A leucine on a strand near the end of the target chain is the landmark of this site, where framework, CDR2 and CDR3 residues of a nanobody (VHH) converge. The target is a ubiquitin family protein from Parabasalia, possibly one domain of it. Every structure and binding outcome here comes from prediction, and nothing is measured.

Target sequence: MLIYVHTVSGRKHQLEVEPSITIAAIKEELLQREGISIEQQRLLFRGQNLTDNQTVETAHISAGEVLHMVLALRAG

Starting nanobody: QVQLQESGGGLVQPGGSLRLSCIASGRSISDYNVGWFRQVPGKERTFVSGISKENDEEYYVNSVKGRFTISRDRAKNTVYLQMNSLKPEDTAVYYCAASRDWYYFDYWGQGTQVTVSS

Predicted starting complex, target first:
Amino acid sequence: MLIYVHTVSGRKHQLEVEPSITIAAIKEELLQREGISIEQQRLLFRGQNLTDNQTVETAHISAGEVLHMVLALRAG
Amino acid sequence: QVQLQESGGGLVQPGGSLRLSCIASGRSISDYNVGWFRQVPGKERTFVSGISKENDEEYYVNSVKGRFTISRDRAKNTVYLQMNSLKPEDTAVYYCAASRDWYYFDYWGQGTQVTVSS
């Protein structure tokens, strides 16, 4: 299925994924494309944080949906 | 409306240094997350570094970590990008941009050229 990630660079990345892909794996792909380390990434869907162990399927992300990658605040 | 103006670009040899400035007017730079981006002709703009409005948390793409340092001077309404150990692959037009939330960068400078060549 096709999904999209809008990143801080303003780019909208198209990813072809299986519904079982984890959020962690998506972050690894964005690291390869953008060079932004996984610990600096926060993925959002409809304003909700996605956790690394969720999948596209368990997060109820349908084909054509857009995720947002923002910069994570350091735990403090 | 915030207006942004970059300066400090130029031609330098590999291993050299430049400091870019992003000077804000019309609004306080303190109200924004600020990012530096770069664009090579024929390619899309990419993220380089950012600084958060809340606590000046610094962010860097892996290719510049340890070489570039972002900072904010609130009194001068300016964000800087100190670029050390420059490489030919750092050659690009550099833009600063301001965002309230990292989702959208609503305000952009005009860009400053950085060229790293022997």
């Amino acid at each position: 299925m096709l999904i999209y990630v809008h990143t801080v660079s303003g780019r909208k990345h198209q990813l072809e994924v299986e519904p079982s892909i984890t959020i962690a794996a998506i972050k690894e792909e964005l690291l390869q494309r953008e060079g932004i380390s996984i610990e600096q990434q926060r993925l959002l869907f409809r304003g909700q944080n996605l956790t690394d162990n969720q999948t596209v399927e368990t997060a109820h992300i349908s084909a054509g949906e857009v995720l947002h990658m923002v910069l994570a605040l350091r735990a403090g | 409306q915030v207006q942004l103006q970059e300066s400090g670009g130029g031609l330098v040899q590999p291993g050299g240094s430049l400091r870019l400035s992003c000077i804000a007017s019309g609004r306080s730079i303190s109200d924004y997350n600020v990012g530096w981006f770069r664009q090579v002709p024929g390619k899309e703009r990419t993220f380089v570094s950012g600084i958060s409005k809340e606590n000046d948390e610094e962010y860097y793409v892996n290719s510049v970590k340890g070489r570039f340092t972002i900072s904010r001077d609130r009194a001068k309404n300016t964000v800087y990008l100190q670029m050390n150990s420059l490489k030919p692959e750092d050659t690009a037009v550099y833009y600063c941009a301001a965002s309230r939330d990292w989702y959208y960068f609503d305000y952009w400078g005009q860009g400053t050229q950085v060229t790293v060549s022997s």

Numbering is sequential along each chain, with no antibody scheme. At the start, the nanobody's Phe47, Tyr59 and Trp102 all rest against that leucine, the target's Leu71. Each variant makes one change to the running best and is compared with it.

## Phenylalanine at 59

Q: What happens when the nanobody's CDR2 changes Tyr59 to Phe?

A: Computed binding goes up, and the variant becomes the running best. Tyrosine lies against the target's Gln40, Leu71 and Ala72 and hydrogen-bonds to the Ala72 backbone. Phenylalanine gives up that bond, keeps the packing and also reaches Leu73. Elsewhere, the binder's Trp102 gains a hydrogen bond to the target's Leu71 backbone, while its Glu57 loses contact with the target's Arg74, salt bridge included. A plain ring may settle better among these mostly nonpolar neighbours.

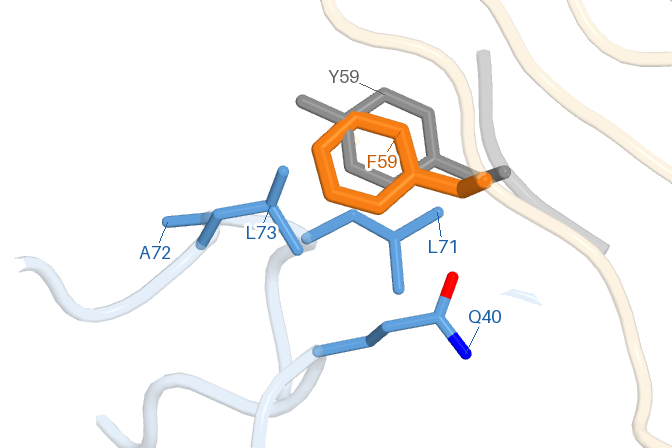
Tyr59 to Phe, with the old side chain gray, the new one orange, and the target's Gln40, Leu71, Ala72 and Leu73 blue. Here and below, any dashes link polar atoms that lie close in one sampled model; some don't hold up in repeat predictions, and the text doesn't count them.

## Serine at 105

Q: How does Phe105 to Ser, in CDR3, fare?

A: It is predicted to be strongly deleterious. Phenylalanine only grazes the target's Val8, yet serine leaves no reliable complex. So light a contact does not explain the loss; perhaps the ring supports the loop's shape.

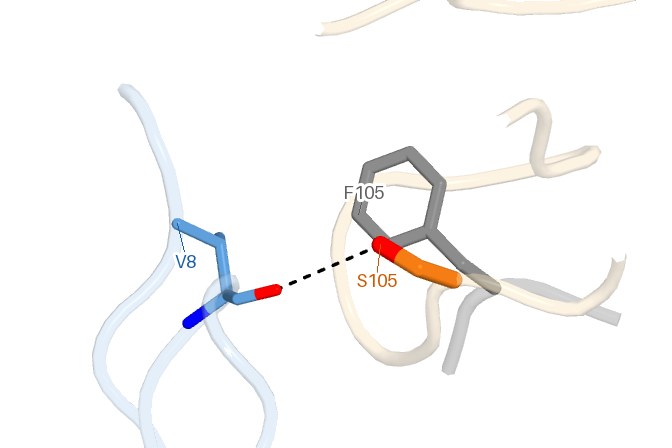
Phe105 to Ser beside the target's Val8.

## Tyrosine at 102

Q: What does Trp102 to Tyr do in CDR3?

A: The variant scores far below the running best. Tryptophan covers the target's Val70 and Leu71 and hydrogen-bonds to the Leu71 backbone. With tyrosine, the model cannot place the binder confidently. The smaller ring probably cannot reproduce the indole's broad face and well-placed donor.

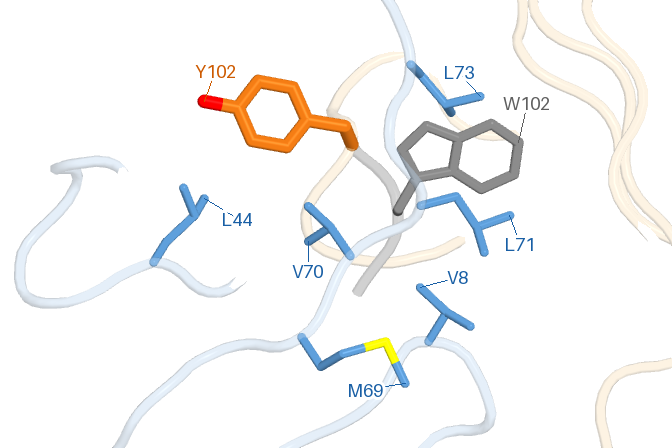
Trp102 to Tyr near the target's Val8, Val70 and Leu71.

## Tryptophan at 103

Q: And next door in CDR3, Tyr103 to Trp?

A: By the model, this variant is much less likely to bind. Tyrosine sits against the target's His68 and Val70, while tryptophan yields no dependable arrangement. The double ring may be too bulky for this strand surface.

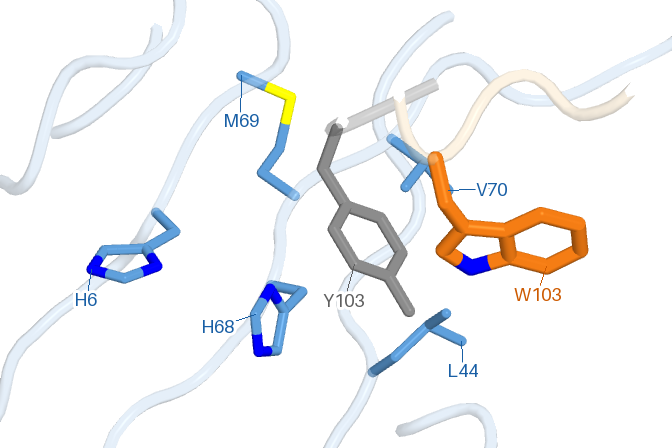
Tyr103 to Trp near the target's Leu44, His68 and Val70.

## Isoleucine at 59

Q: What follows from Phe59 to Ile in CDR2?

A: Computed binding drops sharply. Phenylalanine spans the target's Gln40, Leu71, Ala72 and Leu73, but isoleucine produces no trustworthy docking. It is nonpolar too, so the missing ingredient may be the flat shape.

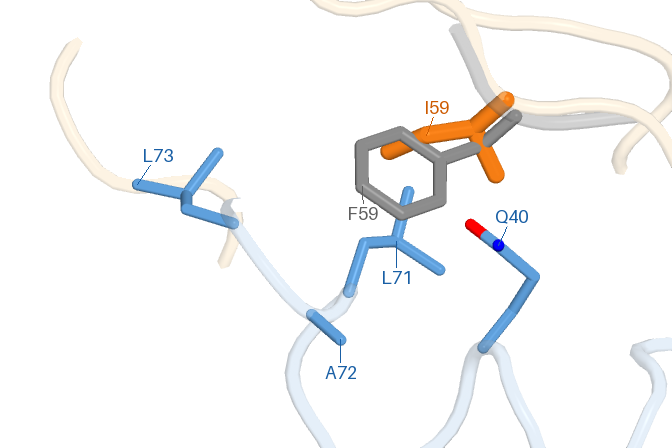
Phe59 to Ile among the target's Gln40, Leu71, Ala72 and Leu73.

## Valine at 59

Q: How about Phe59 to Val?

A: This change is predicted to weaken binding greatly, and the binder's position becomes uncertain. Valine branches close to the backbone and is probably too short to bridge the target's Gln40 and Leu73 as the ring does.

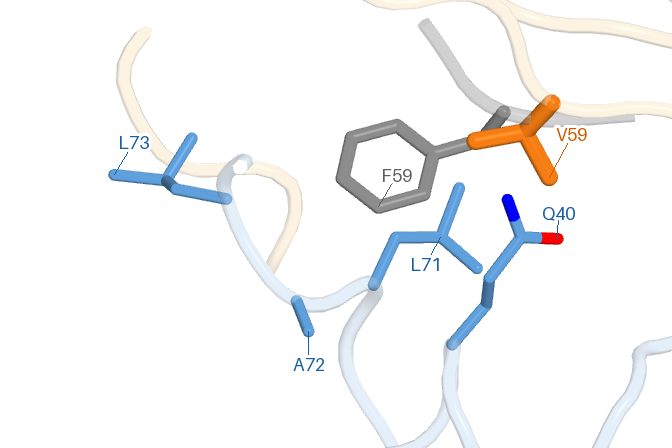
Phe59 to Val with the target's Gln40, Leu71, Ala72 and Leu73.

## Phenylalanine at 103

Q: What is the effect of Tyr103 to Phe?

A: It is predicted to be neutral, so tyrosine stays. Either ring lies against the target's His68 and Val70, suggesting that the hydroxyl contributes little.

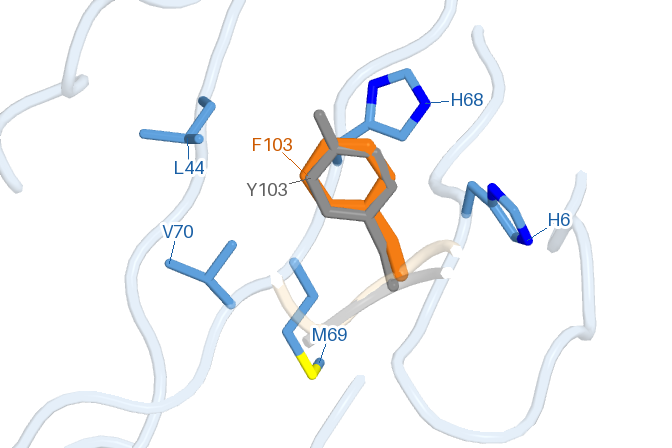
Tyr103 to Phe beside the target's His68 and Val70.

## Aspartate at 57

Q: What comes of Glu57 to Asp in CDR2?

A: The variant scores above the running best and replaces it. Both acids touch the target's Leu73, and the binder's Lys65 loses a hydrogen bond to the target's Ser37. The change keeps the charge on a shorter arm, but the contacts do not explain the gain.

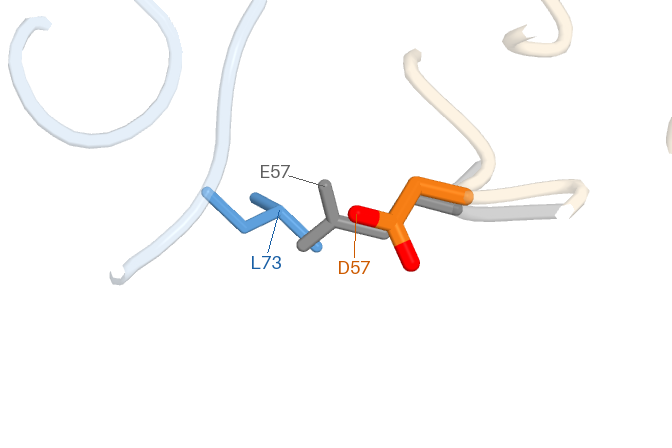
Glu57 to Asp beside the target's Leu73.

## Leucine at 59

Q: Where does Phe59 to Leu lead?

A: Computed binding falls steeply, and no convincing complex emerges. Leucine approaches phenylalanine in greasiness, but its forked tip seems a poor substitute for a ring against the target's Gln40 and Leu71 through Leu73.

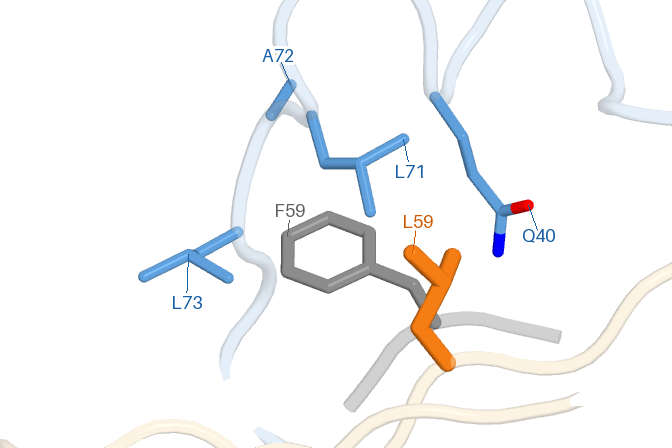
Phe59 to Leu among the target's Gln40, Leu71, Ala72 and Leu73.

## Glutamate at 59

Q: What does the model make of Phe59 to Glu?

A: The change is predicted to be highly deleterious, with no settled binding geometry. Besides removing the ring, it would put a charge against the target's Leu71, Ala72 and Leu73, where shedding water is probably costly.

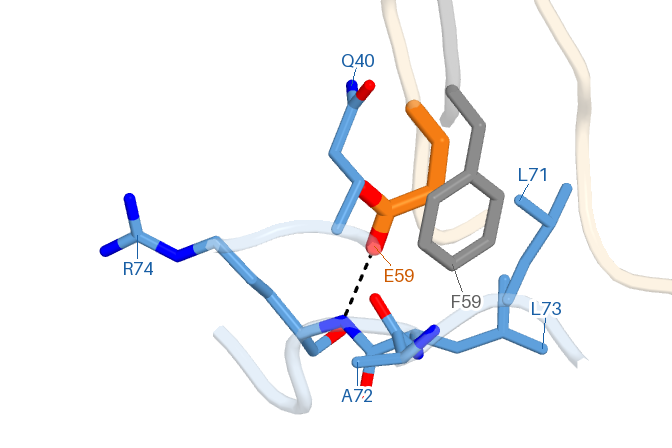
Phe59 to Glu near the target's Gln40, Leu71, Leu73 and Arg74.

## Glycine at 59

Q: What if the side chain goes altogether, with Phe59 to Gly?

A: The variant scores far below the running best. Glycine merely brushes the target's Gln40 and Leu73 and leaves Leu71 and Ala72. The binder's Asp57 picks up the target's Arg74 and Ala75, hydrogen-bonding to the latter's backbone. However, the binder's Trp102 loses the target's Val8 and its bond to Leu71, and the binder's Arg45 loses a backbone hydrogen bond to the target's Arg11. The ring apparently helps hold distant contacts in place.

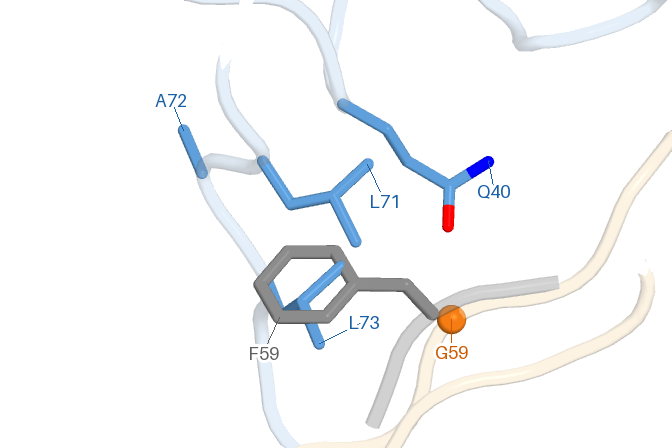
Phe59 to Gly with the target's Gln40, Leu71, Ala72 and Leu73.

## Methionine at 102

Q: How does CDR3 respond to Trp102 to Met?

A: Binding is predicted to weaken greatly. Methionine retains the target's Leu71 but loses Val8, Val70 and the backbone hydrogen bond, for which its side chain has no donor. The binder's Arg45 and Asp57 also let go of the target's Arg11 and Leu73, respectively. A slender chain seems unable to replace the indole.

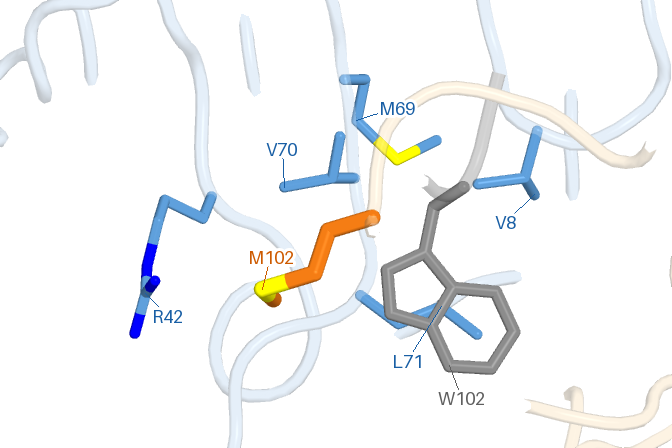
Trp102 to Met near the target's Val8, Val70 and Leu71.

## Histidine at 104

Q: What does Tyr104 to His bring to CDR3?

A: Computed binding is about the same, and tyrosine is retained. It touches the target's His6, whereas histidine makes no consistent contact with the target. That contact therefore looks dispensable.

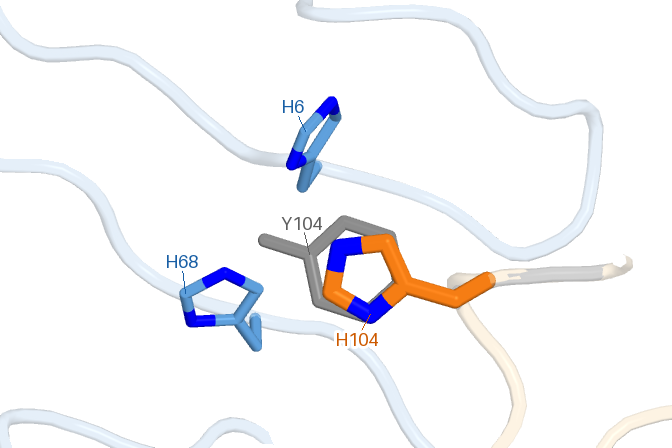
Tyr104 to His near the target's His6 and His68.

## Isoleucine at 57

Q: What results from Asp57 to Ile?

A: By the model, the variant is far less likely to bind. Isoleucine still touches the target's Leu73. The binder's Lys65 regains its bond to the target's Ser37 and its Tyr103 reaches Leu44, while its Trp102 loses Val8. These shifts do not account for so large a drop; the position may prefer a small, water-friendly group.

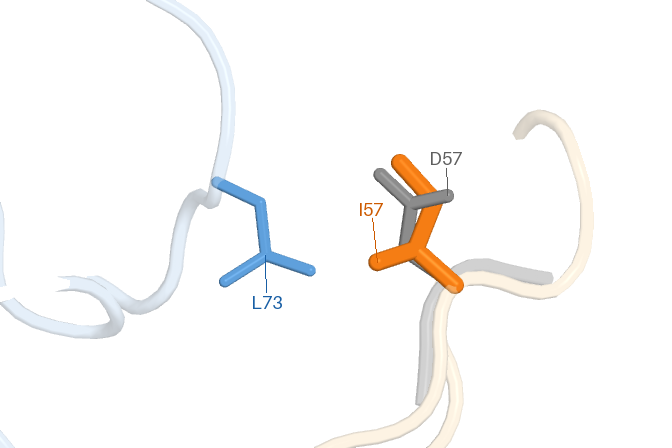
Asp57 to Ile beside the target's Leu73.

## Isoleucine at 103

Q: How does Tyr103 to Ile compare?

A: It is predicted to be beneficial and joins the running best. Isoleucine keeps the target's His68 and Val70 but not His6, and the binder's Trp102 loses the target's Val8. No new contact explains the gain, though a compact nonpolar side chain may fit this strand more comfortably than a ring.

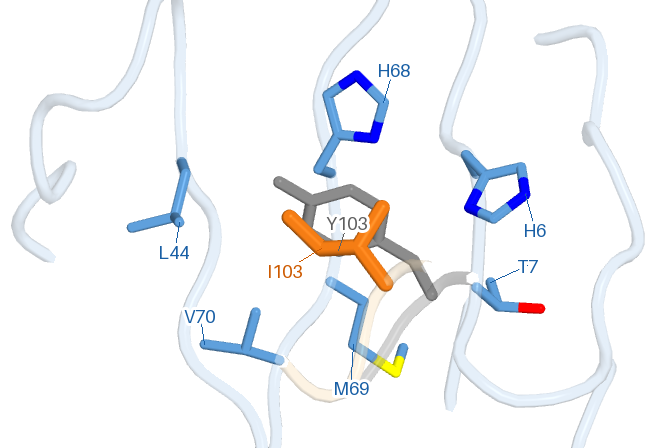
Tyr103 to Ile near the target's His6, His68 and Val70.

## Methionine at 59

Q: What happens with Phe59 to Met?

A: Computed binding goes far down, and the model finds no secure placement. Methionine is long and nonpolar, but presumably lacks the rigid face that phenylalanine offers the target's Gln40, Leu71, Ala72 and Leu73.

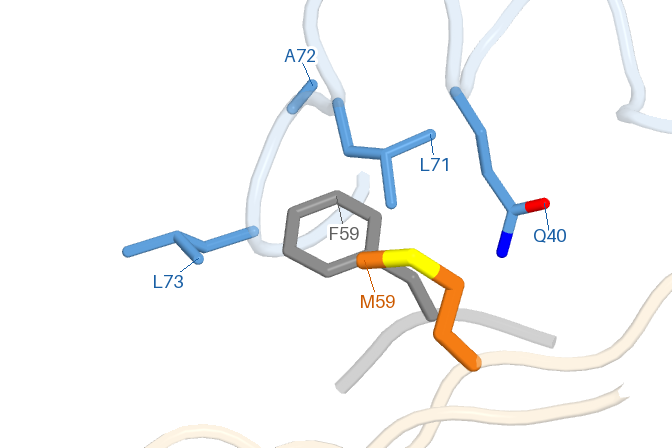
Phe59 to Met among the target's Gln40, Leu71, Ala72 and Leu73.

## What this target wants

The overall best design carries Tyr59 to Phe, Glu57 to Asp and Tyr103 to Ile. It scores far above the start, with a confidently predicted interface.

Final nanobody: QVQLQESGGGLVQPGGSLRLSCIASGRSISDYNVGWFRQVPGKERTFVSGISKENDDEFYVNSVKGRFTISRDRAKNTVYLQMNSLKPEDTAVYYCAASRDWIYFDYWGQGTQVTVSS

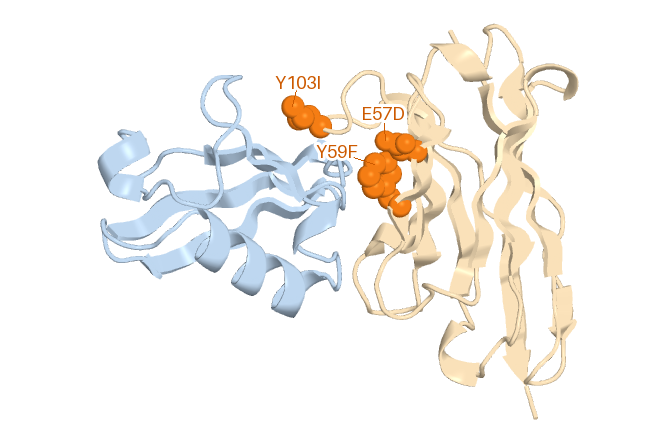
The whole final complex, with the target pale blue, the binder pale orange and the side chains that differ from the start as orange spheres.

The predictions favor broad aromatic faces around the target's Leu71: phenylalanine at binder position 59 and tryptophan at 102. They prefer compact, nonpolar isoleucine at 103, against the target's His68 and Val70, and aspartate at 57, beside its Leu73. Position 104 tolerates either tyrosine or histidine.

The framework supplies the rest of the modelled interface, though no variant tests it. The binder's Phe47 meets the target's Val8, Ile36 and Leu71, its Glu44 forms a salt bridge with Arg11, and the backbones of its Arg45, Tyr60 and Asn62 hydrogen-bond to the target's Arg11, Gln40 and Gly35.

The predictions argue against every non-aromatic residue tried at 59, tyrosine or methionine at 102, tryptophan at 103, isoleucine at 57 and serine at 105.